# Peroxiredoxin nanobody: interface notes

The target is peroxiredoxin from *Ferroacidibacillus organovorans*.

Target sequence: MKTSVSWRGKRRFEAVAANGQTVVIDAKPDAGGEDAGPRPMELVLMGLCGCTGIDVSLILERMRITPQRIEITADGERAAEPPEYFTKISMTYIVDAPDVDVNKVLRAVKLSQEKYCSVSHSLRAEIVGTLIFNGETIPW

Starting nanobody, numbered sequentially along the chain shown: QVQLVESGGGLVQAGGSLRLSCAASGSIDFIDEMGWYRQAPGKQRELVAAIFLYDTIIYADSVKGRFTLSRDNAKNTVYLQMNSLKPEDTAVYYCNVDDFDSYWGQGTQVTVSS

Structures and outcomes alike are computed, not measured: each effect on binding is a prediction, made by scoring an interface that a model generated.

## CDR1 and CDR2

The first step starts from the nanobody above as the reference and carries two CDR1 mutations, D to G at position 29 and F to R at position 30. Predicted affinity falls sharply, and the reference stays. In the reference, D29 forms a salt bridge with the target's K104, while F30 packs against the target's I59, R62, M63 and L111 and its backbone hydrogen-bonds to R107. The model places neither G29 nor R30 reliably, so their contacts can't be read. A likely reason is charge: the pair removes a negative group near K104 and adds a positive one near R62 and R107. The two effects can't be separated.

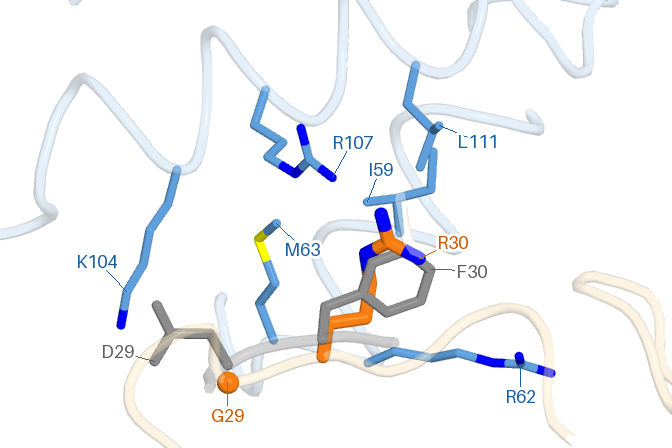
F30R and D29G, with the old side chains in gray, the new ones in orange and the target's I59, R62, M63, K104, R107 and L111 in blue. Each close-up shows one of several predicted models, with close polar atoms joined by dashes; the discussion ignores those that don't recur across predictions.

The next step pairs D to E at position 29 in CDR1 with Y to N at position 54 in CDR2. The modelled interface deteriorates, and neither mutation is kept. E29 still forms the salt bridge with the target's K104. Y54 starts out packed against the target's I54, D55 and L58, with its side chain hydrogen-bonding to D55; N54 sits against Y116 instead. The smaller, non-aromatic asparagine probably fills the Y54 site less well, though the pairing leaves some doubt about which mutation costs more.

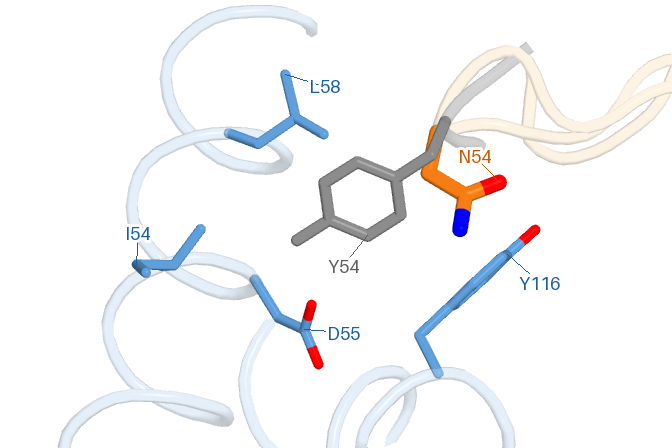
Y54N, shown with the target's I54, D55, L58 and Y116.

L to F at position 53, in CDR2, is tried alone. Predicted affinity is lower, and L53 remains in the reference. That leucine packs against the target's L58, I59 and Y116, and its backbone hydrogen-bonds to R62 and Y116. The model gives no dependable position for F53. Both side chains are hydrophobic, so size is the likelier problem: the bulkier ring may not fit where leucine does.

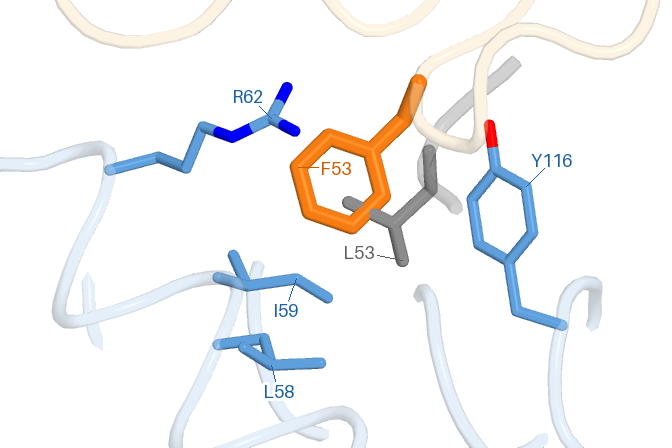
L53F, shown with the target's L58, I59, R62 and Y116.

Y to I at position 54 also stands alone. Predicted affinity drops by a wide margin, so the reference keeps its tyrosine. Y54 combines packing against the target's I54, D55 and L58 with side-chain hydrogen bonds to D55. Where I54 of the nanobody would settle is unclear in the model. Isoleucine can be greasy enough for I54 and L58 of the target, but its side chain can't hydrogen-bond to D55, which may be what hurts.

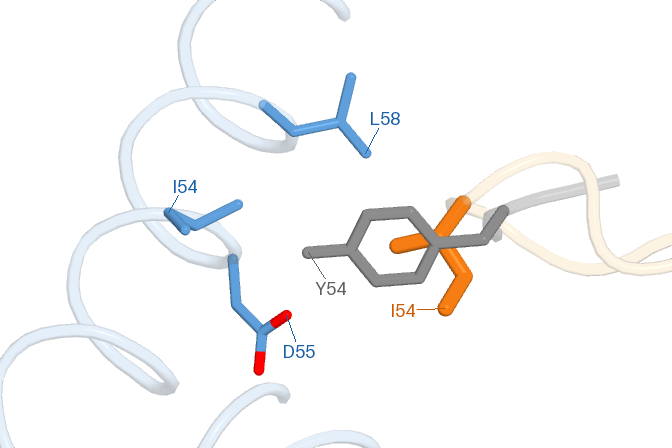
Y54I, shown with the target's I54, D55 and L58.

Here F to N at position 30 joins F to replace L at position 53, so CDR1 and CDR2 change together. The modelled interface is much worse, and both mutations are dropped. F30 loses its place among the target's I59, R62, M63 and L111, and L53 its place beside L58, I59 and Y116; neither replacement is positioned with confidence. L53F alone is already unfavorable, and the fall is larger with F30N added. Asparagine's polarity is a plausible liability beside so many hydrophobic residues.

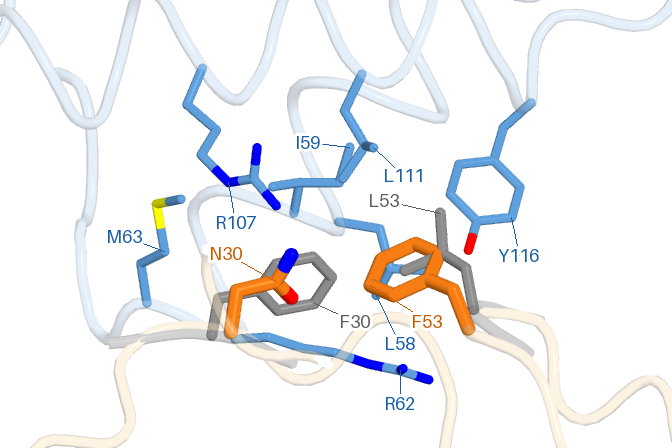
L53F and F30N, shown with the target's L58, I59, R62, M63, R107, L111 and Y116.

## CDR1 and the edge of CDR3

This step combines F to Y at position 30 with D to E at position 98, in CDR3. Predicted affinity holds about level, and the reference is unchanged. Y30 keeps the backbone hydrogen bond to the target's R107 and its packing on R62, but no longer packs on I59, M63 or L111. At position 98, aspartate and glutamate alike make only marginal contact with the target's K115. Tyrosine stays aromatic and E98 stays negative, so both swaps are mild in character; the contacts don't show why the lost packing costs so little.

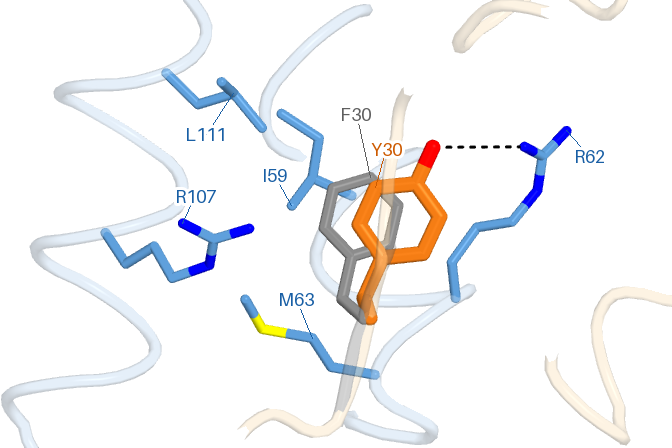
F30Y, shown with the target's I59, R62, M63, R107 and L111.

Position 30 changes again, this time alone, from F to K. Predicted affinity is far lower, and F30 stays. The phenylalanine it replaces packs among the target's I59, R62, M63 and L111, while the model can't settle K30 in any clear position. Like arginine, lysine brings a positive charge close to the target's R62 and R107, where repulsion is to be expected.

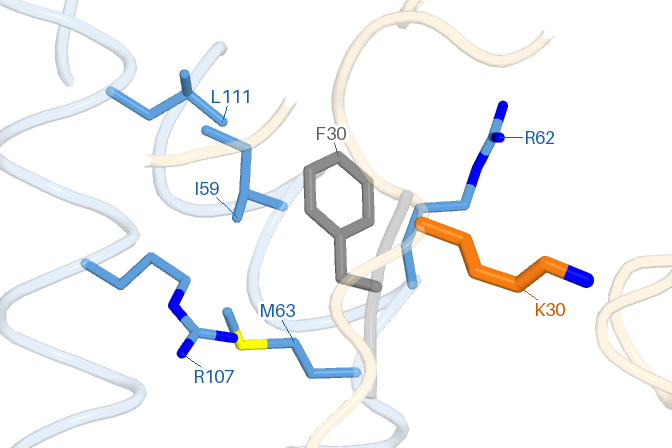
F30K, shown with the target's I59, R62, M63, R107 and L111.

## CDR2 and CDR1

L to N at position 53 is a single mutation. The modelled interface deteriorates badly, and the reference keeps L53. The leucine's packing against the target's L58, I59 and Y116 gives way to a residue with no reliable placement. Asparagine is polar and a poor match for that largely hydrophobic patch, which probably explains a larger fall than the one seen with phenylalanine alone.

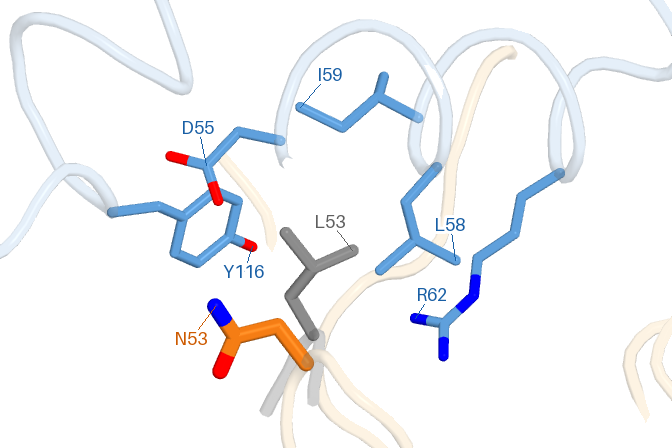
L53N, shown with the target's D55, L58, I59, R62 and Y116.

Y to L at position 54 follows. Predicted affinity falls steeply once more, and Y54 is retained. Its packing on the target's I54, D55 and L58 and its side-chain hydrogen bonds to D55 are the contacts at stake; the model is unsure where L54 goes. As with isoleucine, the new side chain is hydrophobic but has no polar group to offer D55.

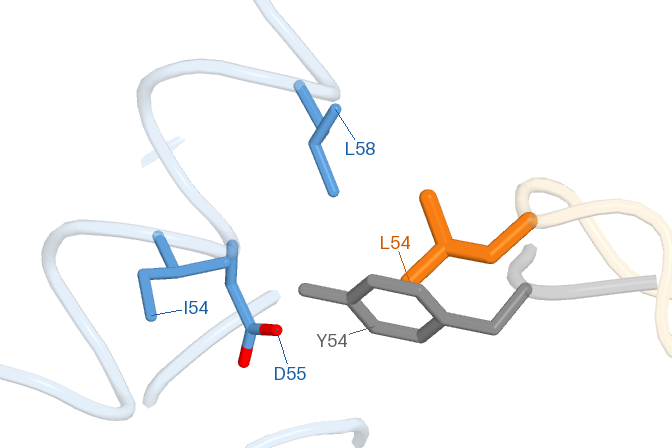
Y54L, shown with the target's I54, D55 and L58.

Two aspartates change in this step: D to L at position 32 in CDR1 and D to S at position 55 in CDR2. The modelled interface is far poorer, and neither mutation goes forward. D32 packs on the target's L111 and Y116, forms a salt bridge with K115 and hydrogen-bonds to Y116, whereas D55 only grazes R62. Neither replacement has a trustworthy position. Removing negative charge that faces K115 and R62 is the likely cost, and D32 has more contacts to lose, but the pair doesn't isolate either mutation.

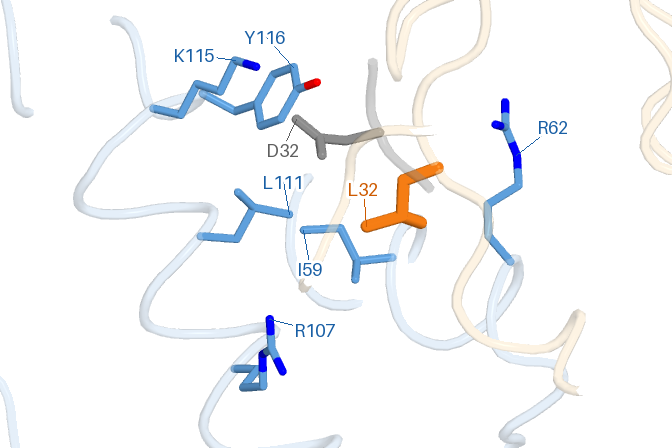
D32L, shown with the target's I59, R62, R107, L111, K115 and Y116.

The mutation at position 54 is now Y to V. Predicted affinity is lower, and the reference keeps its tyrosine. V54 has no clear modelled placement to compare with Y54's packing on the target's I54, D55 and L58 or its hydrogen bonds to D55. Valine shares the aliphatic character of isoleucine and leucine, and so the same missing polar group. Why its fall is smaller than theirs isn't apparent from the contacts.

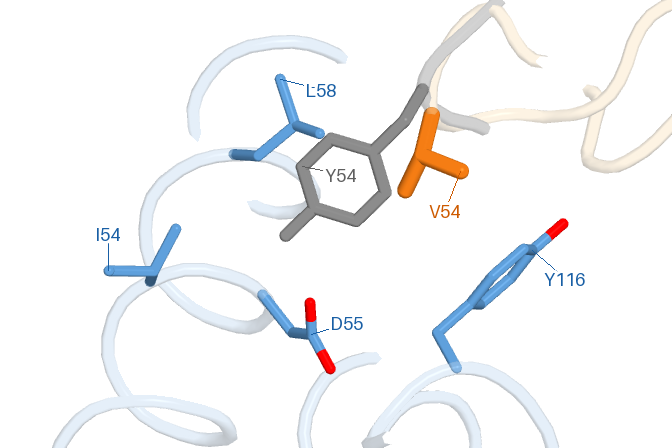
Y54V, shown with the target's I54, D55, L58 and Y116.

At position 30, F gives way to L. Predicted affinity rises, and the nanobody with L30 becomes the new reference. L30 keeps packing on the target's I59, R62 and M63, though contact with L111 and the backbone hydrogen bond to R107 disappear. Elsewhere, D29 gains a salt bridge with R107, D32 a backbone hydrogen bond to Y116, and D98 a salt bridge with K115. Leucine stays hydrophobic while being smaller than phenylalanine, which may let these neighbors sit better.

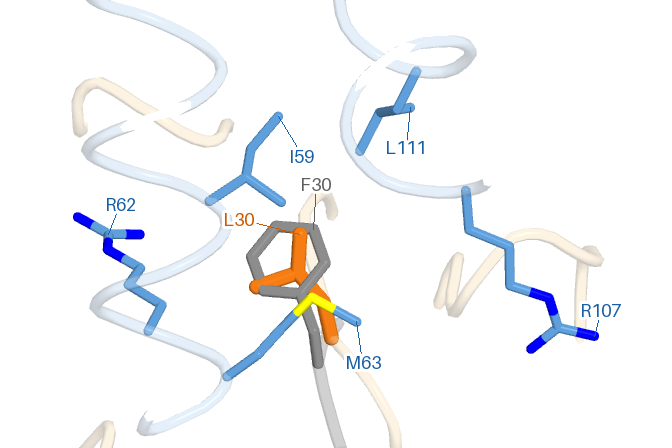
F30L, shown with the target's I59, R62, M63, R107 and L111.

## CDR3

D to G at position 101 is made on the L30 reference. Predicted affinity barely moves, and D101 stays for now. Neither the aspartate nor the glycine has a steady contact with the target, which fits the flat result.

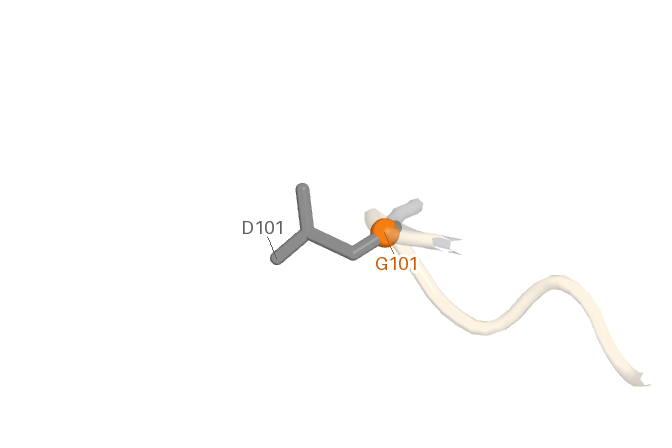
D101G, with no target residue close enough to be drawn.

The same D101G mutation returns alongside D to S at position 99. The modelled interface improves, and both mutations enter the reference. D99 has no steady target contact in the L30 reference, and neither S99 nor G101 gains one; L30 even stops packing on the target's I59. Since D101G alone changes little, the gain appears to need D99S, either by itself or in combination. The contacts don't explain it.

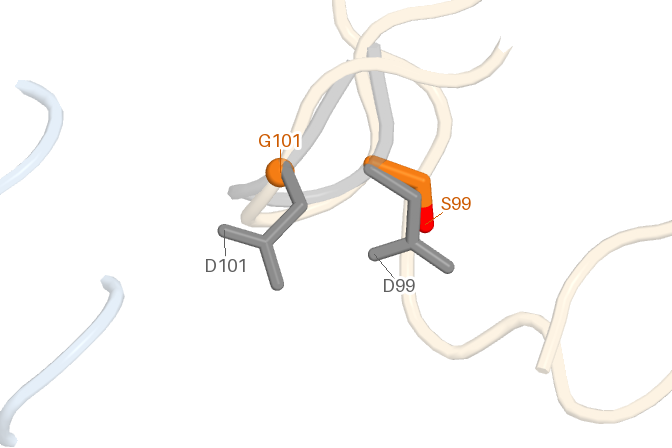
D101G and D99S, with no target residue close enough to be drawn.

## Charged and aromatic positions in CDR1 and CDR2

D to N at position 29 comes with D to R at position 55. Predicted affinity plunges, and the reference keeps both aspartates. D29 packs on the target's K104 and forms a salt bridge with it, and D55 now has a salt bridge with R62. The model commits to no position for N29 or R55. The likely trouble is charge: asparagine can't replace the salt bridge, and arginine puts like charge near R62. How much each contributes remains open.

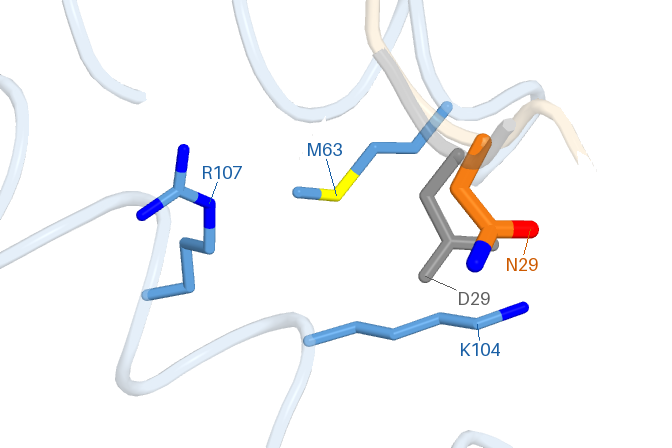
D29N, shown with the target's M63, K104 and R107.

F to N at position 52, in CDR2, is a single mutation. Predicted affinity is lower, and F52 remains. The phenylalanine makes only slight contact with the target's Y116, and N52 makes no steady contact at all. Losing a large hydrophobic side chain may matter, but so thin a contact explains little.

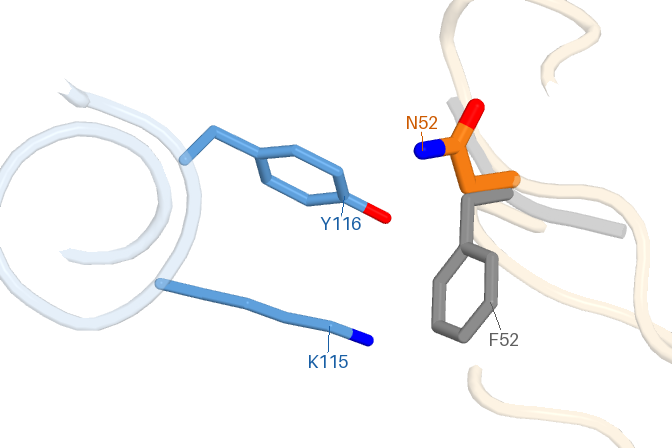
F52N, shown with the target's K115 and Y116.

## The overall best

The best design combines F30L, D99S and D101G, and its predicted affinity is far higher than the starting nanobody's. The model is moderately confident in its interface.

Final nanobody: QVQLVESGGGLVQAGGSLRLSCAASGSIDLIDEMGWYRQAPGKQRELVAAIFLYDTIIYADSVKGRFTLSRDNAKNTVYLQMNSLKPEDTAVYYCNVDSFGSYWGQGTQVTVSS

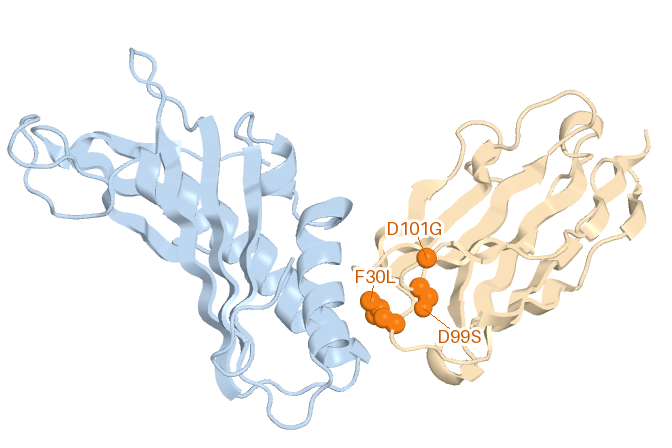
The whole final complex, with the target in pale blue, the nanobody in pale orange and the side chains that differ from the start as orange spheres.

## What this target wants from a binder

The predictions favor a binder that matches a helical surface mixing hydrophobic residues with positive charges. At position 30, they favor an uncharged, largely hydrophobic side chain: leucine does best, tyrosine is tolerated, and lysine is clearly unfavorable. Arginine and asparagine also fare badly there, though only in pairs.

Position 53 favors leucine, beside the target's L58, I59 and Y116; phenylalanine and asparagine both lower predicted affinity. Position 54 favors tyrosine, which packs on I54 and L58 and hydrogen-bonds to D55. Isoleucine, leucine and valine all fall short, and asparagine does too in its pair.

Negative charge suits the nanobody's positions 29, 32 and 55, which face the target's K104, K115 and R62. That advice is more tentative, because those aspartates change only in pairs. In CDR3, serine at 99 with glycine at 101 is favored as a combination, for reasons the contacts leave open. The main things to avoid are added positive charge near R62 and R107, and polar replacements for the hydrophobic side chains at 30 and 53.